Biochemist: A lone histidine sits among the loops and helices of this site on pyridoxamine 5'-phosphate oxidase from Aquificota. The target sequence is: MLPKELFDLMRELSIFPAVLATVDAGGDMHQTFITWLYPIEQNLIRMALSSNSKSAQNMIQTQKASLFFFAPNTAIACYGSVRLVKERIESVKFPVNVFEMEVQKVENCLFPGGTVLGVVPFMHTGNLQKAAELDSLVLEALKG

The starting nanobody is: EVQLVESGGGLVQAGGSLRLSCVASGINIRYKEMAWYRQPPGNERDWVATIVLEVTKYADSVKGRFTVSRDNAKNTLYLQMNSLEPEDTATYYCWDYKRQIWGQGTLVTVSS

Co-folded model of the target and the binder:
């Protein structure tokens, strides 16, 4: 299960940078940066990404993923099974898939002698009000 | 109830300085993406600056003259405005990205 402090922080921030790792049927790995994440429960994480992305294709094909999180005093990998729960978000004008990961394993990746000081800083660089509106629509779809 | 309250505006001569404050209540601003906007008389709101954690970004028109900062203990966002010009005359607003909440604004008038 996700650590309680990380779970609470992810819900408070709602836009939480993470690394998503996926694998195709041939065993080739893919990693990407995502922010549209929302933990429904400590063992249940929803994520949204473009339906055309390699990550979405991999998750449909192999139904497994890993998420890596940085937060204060935290560097953890979550592994689990994923399923497609929405093929699109109707309020969003471009094709976005919603996946749900059931967390099966949590691995502490901190090692002695170091720690993480904070969350990954992430800033929107375009029209902030339009970005905020889009994020709100996506987050509502993740919660529903 | 979430509120953002700006203060610190006033009349200042060109070349002068002002420090604006935005006190937040009902939310903790520590990790939040926050912004300052301004609305010149008769015009739309323009983006001024953004801060998230310790990272800042500024509109070209204020770069080098304005500094945004945050005091997490006071749950307060600041905008230090130096070398003010008449074109900086506007109502200044703080804005919370996640909740899309505006404060009521504080008027800055820069006289020549």
């Amino acid at each position: 299960m996700l650590p309680k402090e990380l779970f609470d922080l992810m819900r408070e921030l709602s836009i939480f940078p993470a690394v998503l790792a996926t694998v195709d049927a041939g065993g080739d790995m893919h990693q990407t940066f995502i922010t549209w994440l929302y933990p429904i429960e400590q063992n249940l994480i929803r994520m949204a990404l473009s339906s055309n992305s390699k990550s979405a294709q991999n998750m449909i094909q192999t139904q497994k993923a890993s998420l890596f999180f940085f937060a204060p005093n935290t560097a953890i990998a979550c592994y689990g099974s994923v399923r497609l729960v929405k093929e699109r978000i109707e309020s969003v004008k471009f094709p976005v898939n919603v996946f749900e990961m059931e967390v099966q394993k949590v691995e502490n990746c901190l090692f002695p002698g170091g720690t993480v000081l904070g969350v990954v800083p992430f800033m929107h660089t375009g029209n902030l009000q339009k970005a905020a509106e889009l994020d709100s629509l996506v987050l509502e779809a993740l919660k529903g | 109830e979430v509120q953002l309250v700006e203060s610190g505006g006033g009349l200042v001569q060109a070349g002068g300085s002002l420090r604006l404050s935005c006190v937040a209540s009902g939310i903790n601003i520590r990790y939040k993406e926050m912004a300052w906007y301004r609305q010149p008389p008769g015009n739309e709101r323009d983006w001024v600056a953004t801060i998230v954690l310790e990272v800042t970004k500024y509109a070209d028109s204020v770069k080098g003259r304005f500094t945004v900062s945050r005091d997490n203990a006071k749950n307060t966002l600041y905008l230090q405005m130096n070398s003010l010009e008449p074109e900086d005359t506007a109502t200044y607003y703080c804005w919370d990205y996640k909740r899309q909440i505006w404060g009521q604004g504080t008027l800055v008038t820069v006289s020549s």

How do they meet?

Structural biologist: Every structure and binding outcome here comes from computation, not experiment. Numbering runs sequentially along each chain, without an antibody scheme. The histidine is target His124, hydrogen-bonded by binder Glu33 in CDR1 and Tyr97 in CDR3. CDR1 also reaches target Glu12 and Leu13, CDR2 covers the target loop carrying Val119, Pro121 and Met123, and CDR3 lies along the target helix from Leu128 to Asp135.

Biochemist: The first round makes Glu33Gln and Leu53Phe. What happens?

Structural biologist: The pair is predicted to improve binding and becomes the reference, the design that further mutations build on and are compared with. Gln33 gives up the hydrogen bonds to target His124 and only grazes its surroundings. In CDR2, Phe53 keeps target Val119 but loses Pro121, while binder Tyr97 gains target Ile15. These contacts don't readily explain the gain, and neither mutation can take sole credit.

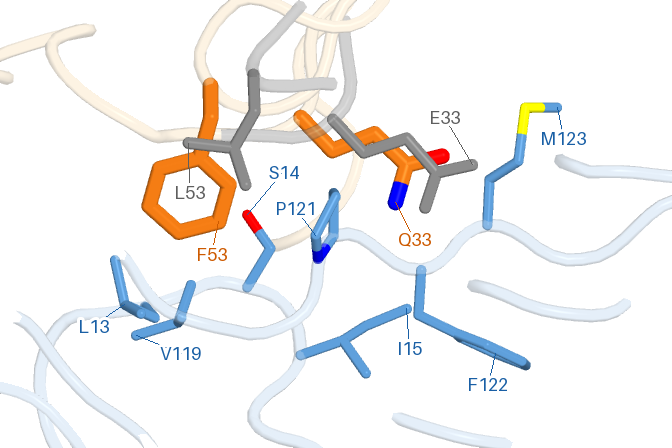
Glu33Gln and Leu53Phe near target Ser14, Val119, Pro121 and Phe122, with old side chains gray, new ones orange and target residues blue. These views use one predicted model apiece and draw its polar contacts as dashes; the text follows the consensus of the predictions, so the two can differ.

Biochemist: What about Lys57Leu in CDR2 with Lys98Arg in CDR3?

Structural biologist: Predicted binding is greatly reduced. In the reference, Lys57 rests against target Met123, and Lys98 hydrogen-bonds to the backbone of target Arg11 and Glu12. The variant cannot be placed reliably, so I can't tell which mutation does the damage.

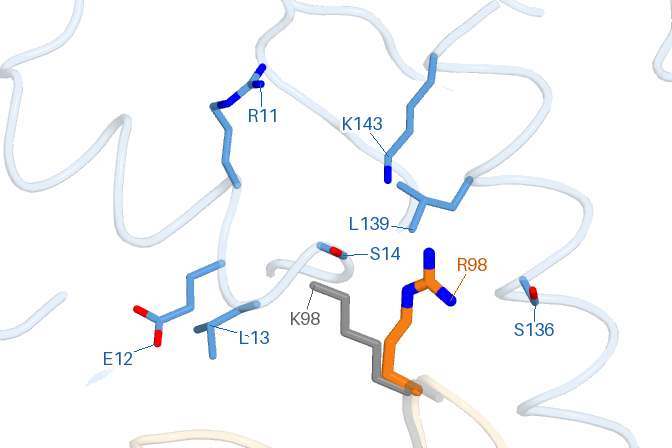
Lys98Arg beside target Arg11, Glu12 and Ser14.

Biochemist: And Tyr97His with Gln100Arg, both in CDR3?

Structural biologist: That is expected to be a much weaker binder. Tyr97 fits among target Ile15, Ala131 and Ala132 and hydrogen-bonds to His124 and Asp135, while Gln100 lies against target Ala132 and Glu133. No dependable pose emerges. Histidine may be too short to span tyrosine's partners, but the arginine could also be responsible.

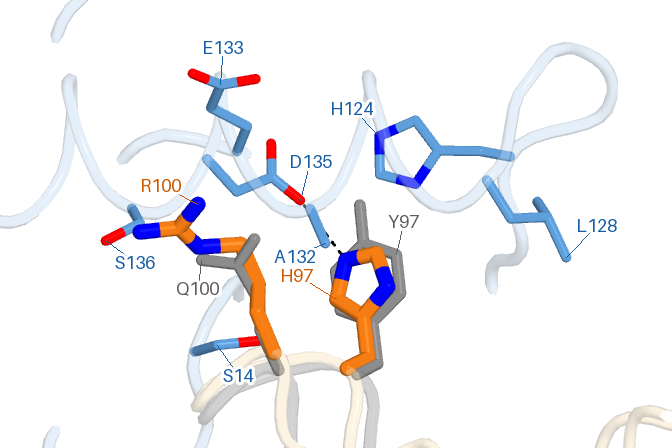
Tyr97His and Gln100Arg with target His124, Ala132, Glu133 and Asp135.

Biochemist: What does Tyr97Asn do alone?

Structural biologist: The predicted effect is strongly negative, and here it belongs to one position. The binding geometry becomes uncertain. Asparagine can form hydrogen bonds, but I infer that it lacks the reach and ring surface to connect target Ile15, His124 and Asp135.

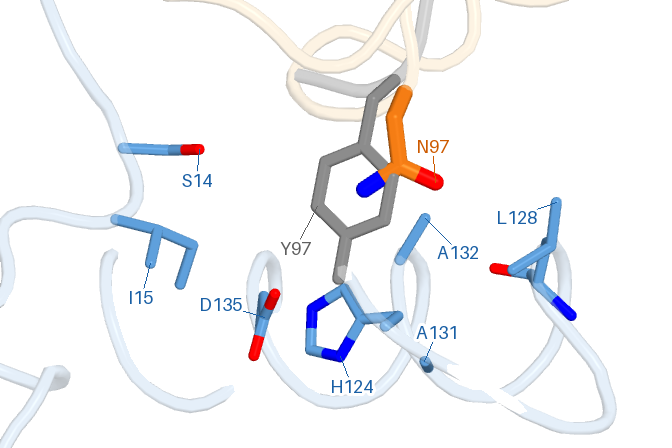
Tyr97Asn among target Ile15, His124 and Asp135.

Biochemist: And Gln100Ile by itself?

Structural biologist: It is predicted to impair binding severely, leaving no trustworthy model of the complex. Glutamine's contact with target Ala132 and Glu133 looks modest, but a branched, nonpolar replacement may fit poorly beside that charged stretch of helix.

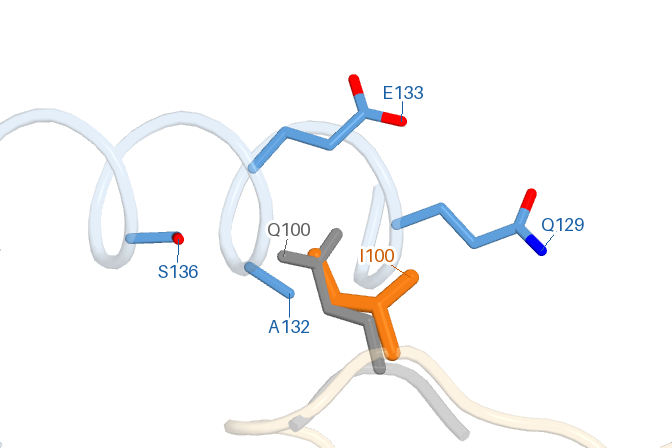
Gln100Ile next to target Ala132 and Glu133.

Biochemist: How does Val55Pro with Tyr97Phe fare?

Structural biologist: It is expected to reduce affinity sharply. Val55 in CDR2 normally touches target Pro121, and the new contacts can't be assigned. Phenylalanine keeps the ring at 97 but lacks the hydrogen-bonding hydroxyl, while proline constrains the backbone. Either could matter, so this doesn't prove the hydroxyl essential.

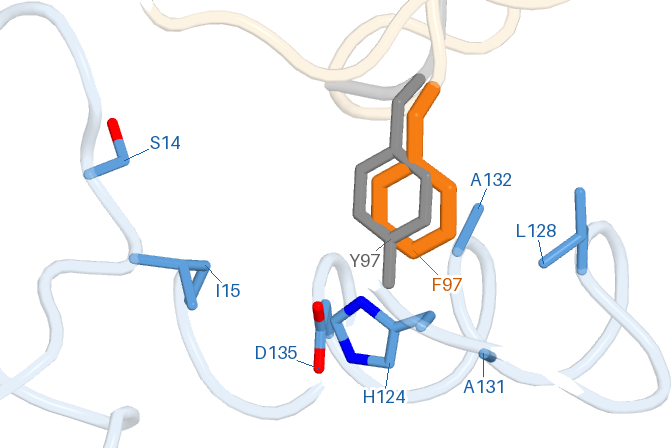
Tyr97Phe with target His124, Ala131 and Asp135.

Biochemist: Suppose the mutations are Gln33Asn and Tyr97Asp.

Structural biologist: Predicted binding falls far below the reference, with no settled arrangement on the target. Gln33 has only glancing contacts to lose. Aspartate at 97 removes the ring and would bring a negative charge near target Asp135, a plausible cause that this pair doesn't isolate.

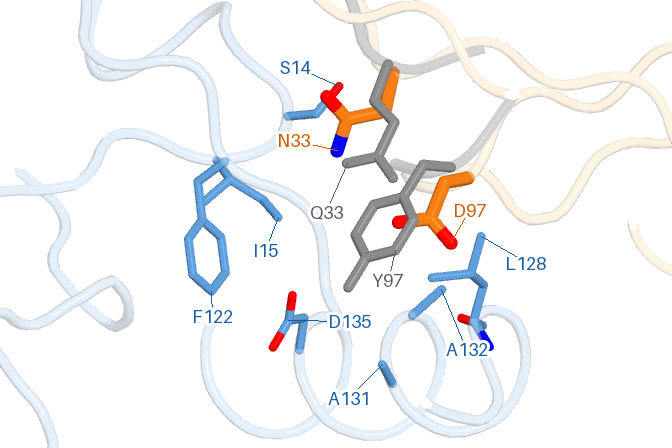
Tyr97Asp and Gln33Asn, laid onto the earlier design's pose, near target Ser14, Phe122 and Asp135.

Biochemist: What comes of Thr50Ile with Tyr97Ser?

Structural biologist: A far weaker binder is expected. Thr50 in CDR2 sits against target Met123 in the reference, but the variant's position is unresolved. Serine probably can't put its hydroxyl where tyrosine does, or fill the same space. Isoleucine's share is unknown.

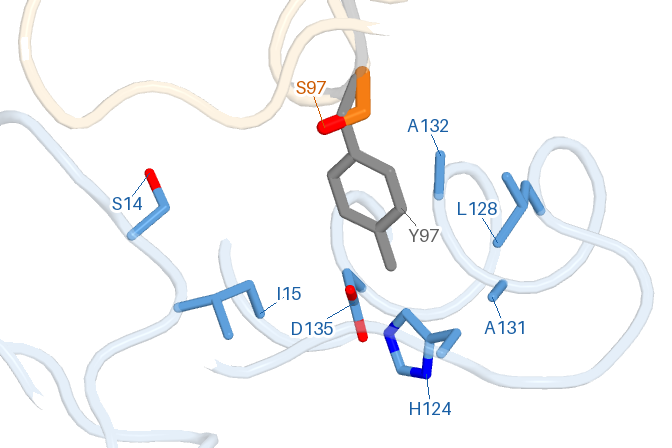
Tyr97Ser among target Ile15, His124 and Asp135.

Biochemist: What about Gln100Tyr?

Structural biologist: This single mutation is predicted to impair binding heavily. No credible pose shows what replaces the contacts with target Ala132 and Glu133. As with isoleucine, I suspect that a stiffer, more hydrophobic side chain can't follow the helix surface as glutamine does.

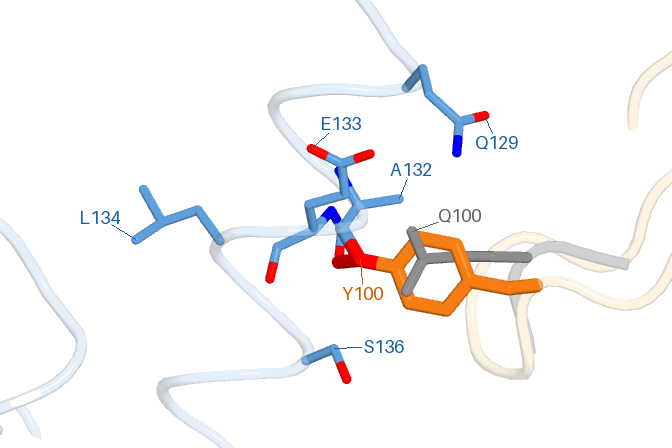
Gln100Tyr beside target Ala132, Glu133 and Ser136.

Biochemist: And Val52Tyr in CDR2 with Trp95Gln in CDR3?

Structural biologist: The predicted effect is large and negative, so the first round's design remains the reference. There, Val52 meets target Pro121, and Trp95 spreads over target Leu128, Gln129 and Ala132. Crowding at 52 or lost hydrophobic cover at 95 would make sense, but the variant's structure is too uncertain to say.

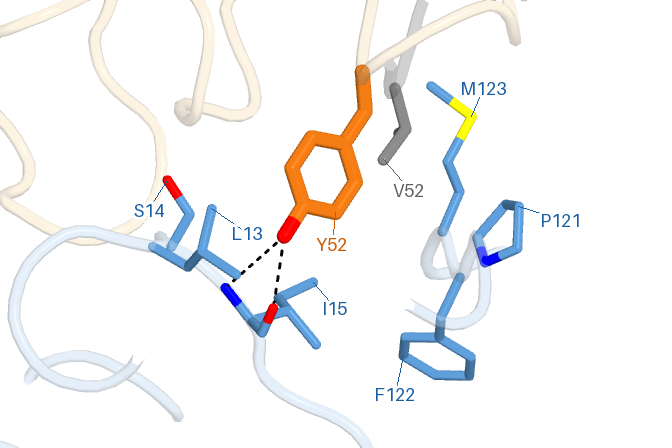
Val52Tyr near target Pro121, Phe122 and Met123.

Biochemist: In CDR1, what does Tyr31Leu do?

Structural biologist: It is expected to enhance affinity, and it is carried forward. Tyrosine only brushes target Leu13, whereas leucine nestles against it. Binder Gln33 also gains a hydrogen bond to the backbone of target Phe122. The smaller aliphatic side chain seems to suit its hydrophobic neighbour and may let the loop seat better.

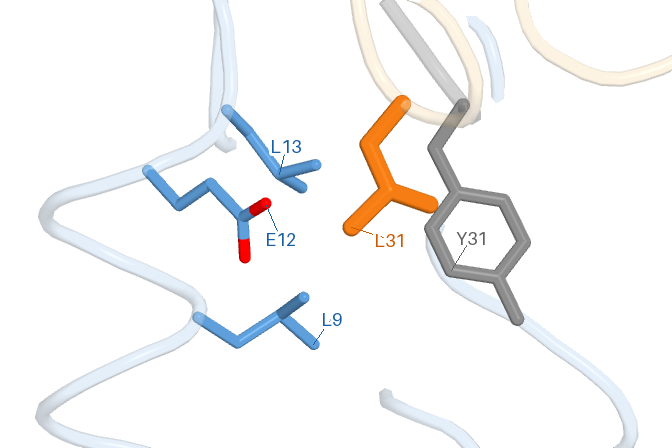
Tyr31Leu with target Leu9, Glu12 and Leu13.

Biochemist: How about Lys32Gln with Glu54Asp?

Structural biologist: Predicted binding is improved, and both join the reference. Lys32 forms a salt bridge with target Glu12 in the starting design, but by now hardly reaches it. Gln32 hydrogen-bonds to target Ser14 and to both the side chain and backbone of Glu12, as suits an amide that can donate and accept. Position 54 in CDR2 has no stable contact either way. That points toward Gln32, without isolating it.

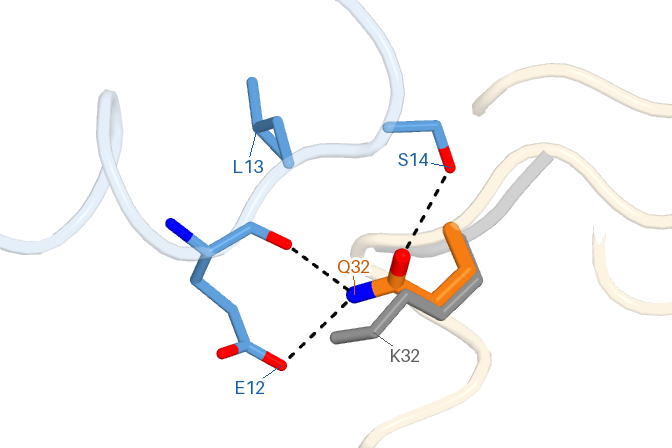
Lys32Gln beside target Glu12, Leu13 and Ser14.

Biochemist: What happens with Arg99Leu in CDR3?

Structural biologist: It is predicted to impair binding, so arginine stays. Arg99 forms a salt bridge with target Glu12, and leucine finds no lasting partner. Binder Gln32 also loses its bonds to target Ser14 and the Glu12 backbone, suggesting that the charge pair steadies the neighbouring polar contacts.

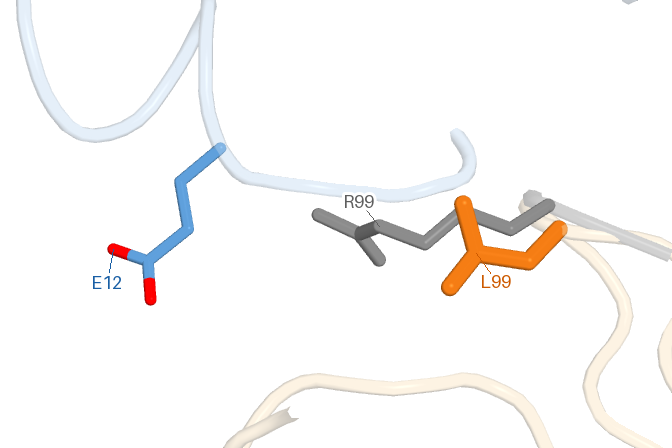
Arg99Leu and target Glu12.

Biochemist: And Gln32Tyr with Gln100Lys?

Structural biologist: Together they are expected to reduce affinity greatly. Lys100 keeps target Ala132 and adds a salt bridge to Glu133 and a hydrogen bond to Ser136. Tyr32, though, merely skims target Glu12 and Ser14, and binder Leu31 and Gln33 lose contacts with that stretch too. The new bonds on the helix apparently don't compensate, although the blame can't be divided.

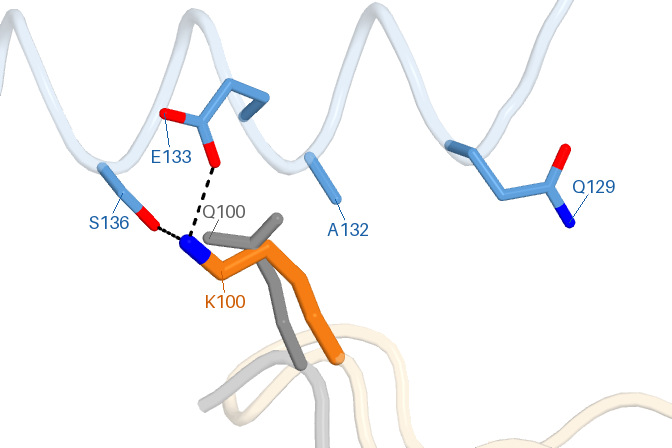
Gln100Lys with target Ala132, Glu133 and Ser136.

Biochemist: What about Phe53Val and Lys57Ile, both in CDR2?

Structural biologist: Predicted binding is reduced. In the current reference, Phe53 spans target Leu13, Val119 and Pro121, and valine no longer reaches Leu13. Ile57 retains target Met123. Binder Arg30 gains a salt bridge to target Glu12, but binder Gln32 and Gln33 lose their bonds to target Ser14. The ring may help by bridging the two target loops.

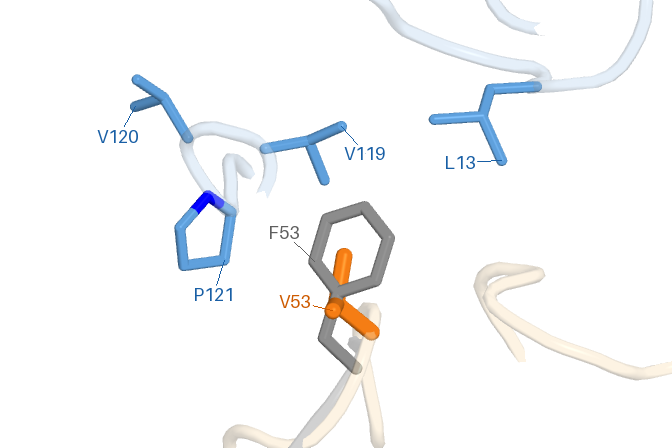
Phe53Val near target Leu13, Val119 and Pro121.

Biochemist: What does Gln32Met do alone?

Structural biologist: Predicted binding is essentially unchanged, and the reference keeps glutamine. Methionine trades the hydrogen bonds for packing against target Glu12, so those bonds appear dispensable. A flexible, uncharged side chain that lies against the target may be enough here.

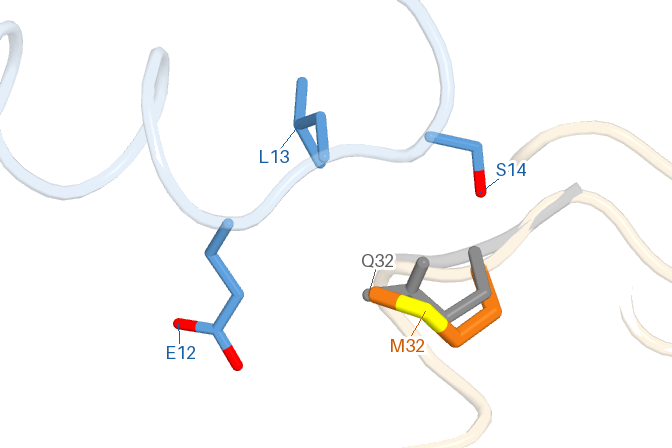
Gln32Met beside target Glu12, Leu13 and Ser14.

Biochemist: And Phe53Val combined with Tyr97Leu?

Structural biologist: This is expected to be a much weaker binder. Leu97 touches target His124, Leu128 and Ala132, but loses Ile15, Ala131, Asp135 and all of tyrosine's hydrogen bonds. Val53 has no persistent contact, and binder Gln33 picks up target His124. The drop exceeds that of the other Phe53Val pair, which casts suspicion on Leu97.

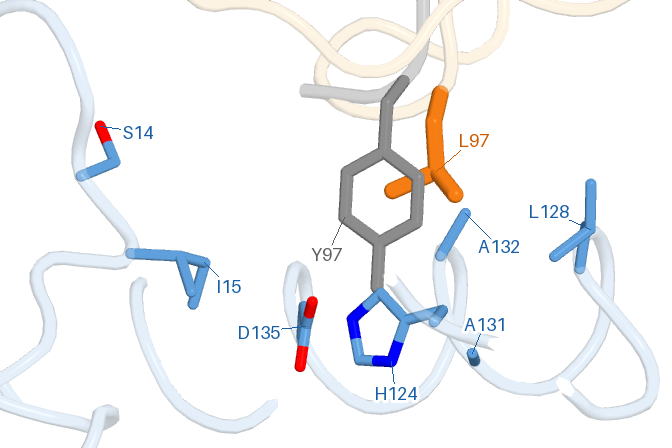
Tyr97Leu among target His124, Leu128, Ala132 and Asp135.

Biochemist: How does Gln32Arg with Lys98His fare?

Structural biologist: The predicted effect is strongly negative. Arg32 replaces glutamine's hydrogen bonds with a salt bridge to target Glu12. His98 bonds to the target backbone at Leu13 instead of Arg11 and Glu12, and binder Gln33 loses its bonds to target Ser14 and Phe122. The polar network seems to rearrange unfavorably, through either mutation or both.

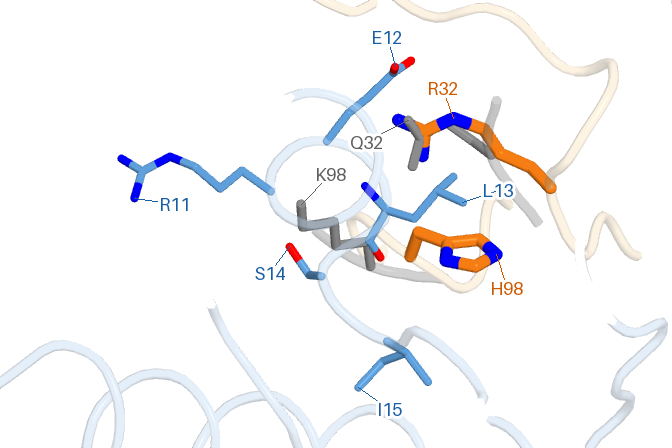
Lys98His and Gln32Arg with target Arg11, Glu12, Leu13 and Ser14.

Biochemist: Which design comes out best overall?

Structural biologist: The one carrying Tyr31Leu, Lys32Gln, Glu33Gln, Leu53Phe and Glu54Asp. It is predicted to bind far better than the start, and its interface is modelled with confidence. Its sequence is: EVQLVESGGGLVQAGGSLRLSCVASGINIRLQQMAWYRQPPGNERDWVATIVFDVTKYADSVKGRFTVSRDNAKNTLYLQMNSLEPEDTATYYCWDYKRQIWGQGTLVTVSS

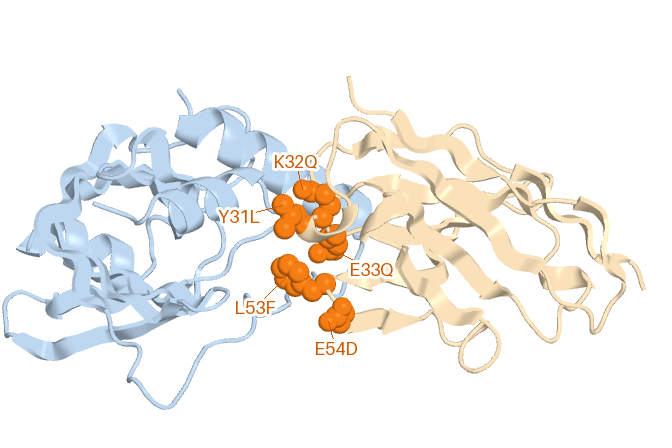
The whole final complex, with the target pale blue, the binder pale orange and side chains that differ from the start as orange spheres.

Biochemist: So what does this target want from a binder?

Structural biologist: The predictions favor tyrosine at binder position 97, lying between target Ile15 and the helix and hydrogen-bonding to His124 and Asp135. Single mutations also support glutamine at 100 beside target Ala132 and Glu133, arginine at 99 for target Glu12, and leucine at 31 against target Leu13. At 32, they favor something flexible and neutral, either glutamine or methionine.

Evidence from pairs is less direct. It favors binder Gln33 bonding to target Ser14 and Phe122, Phe53 across the hydrophobic loop residues, Trp95 on the helix, and Lys98 at the backbone of target Arg11 and Glu12.

The predictions argue against shrinking Tyr97, putting branched or aromatic hydrophobes at 100, and replacing Arg99 with a nonpolar residue. They also discourage pursuing a new salt bridge at the expense of the existing fit around target Glu12 to Ser14.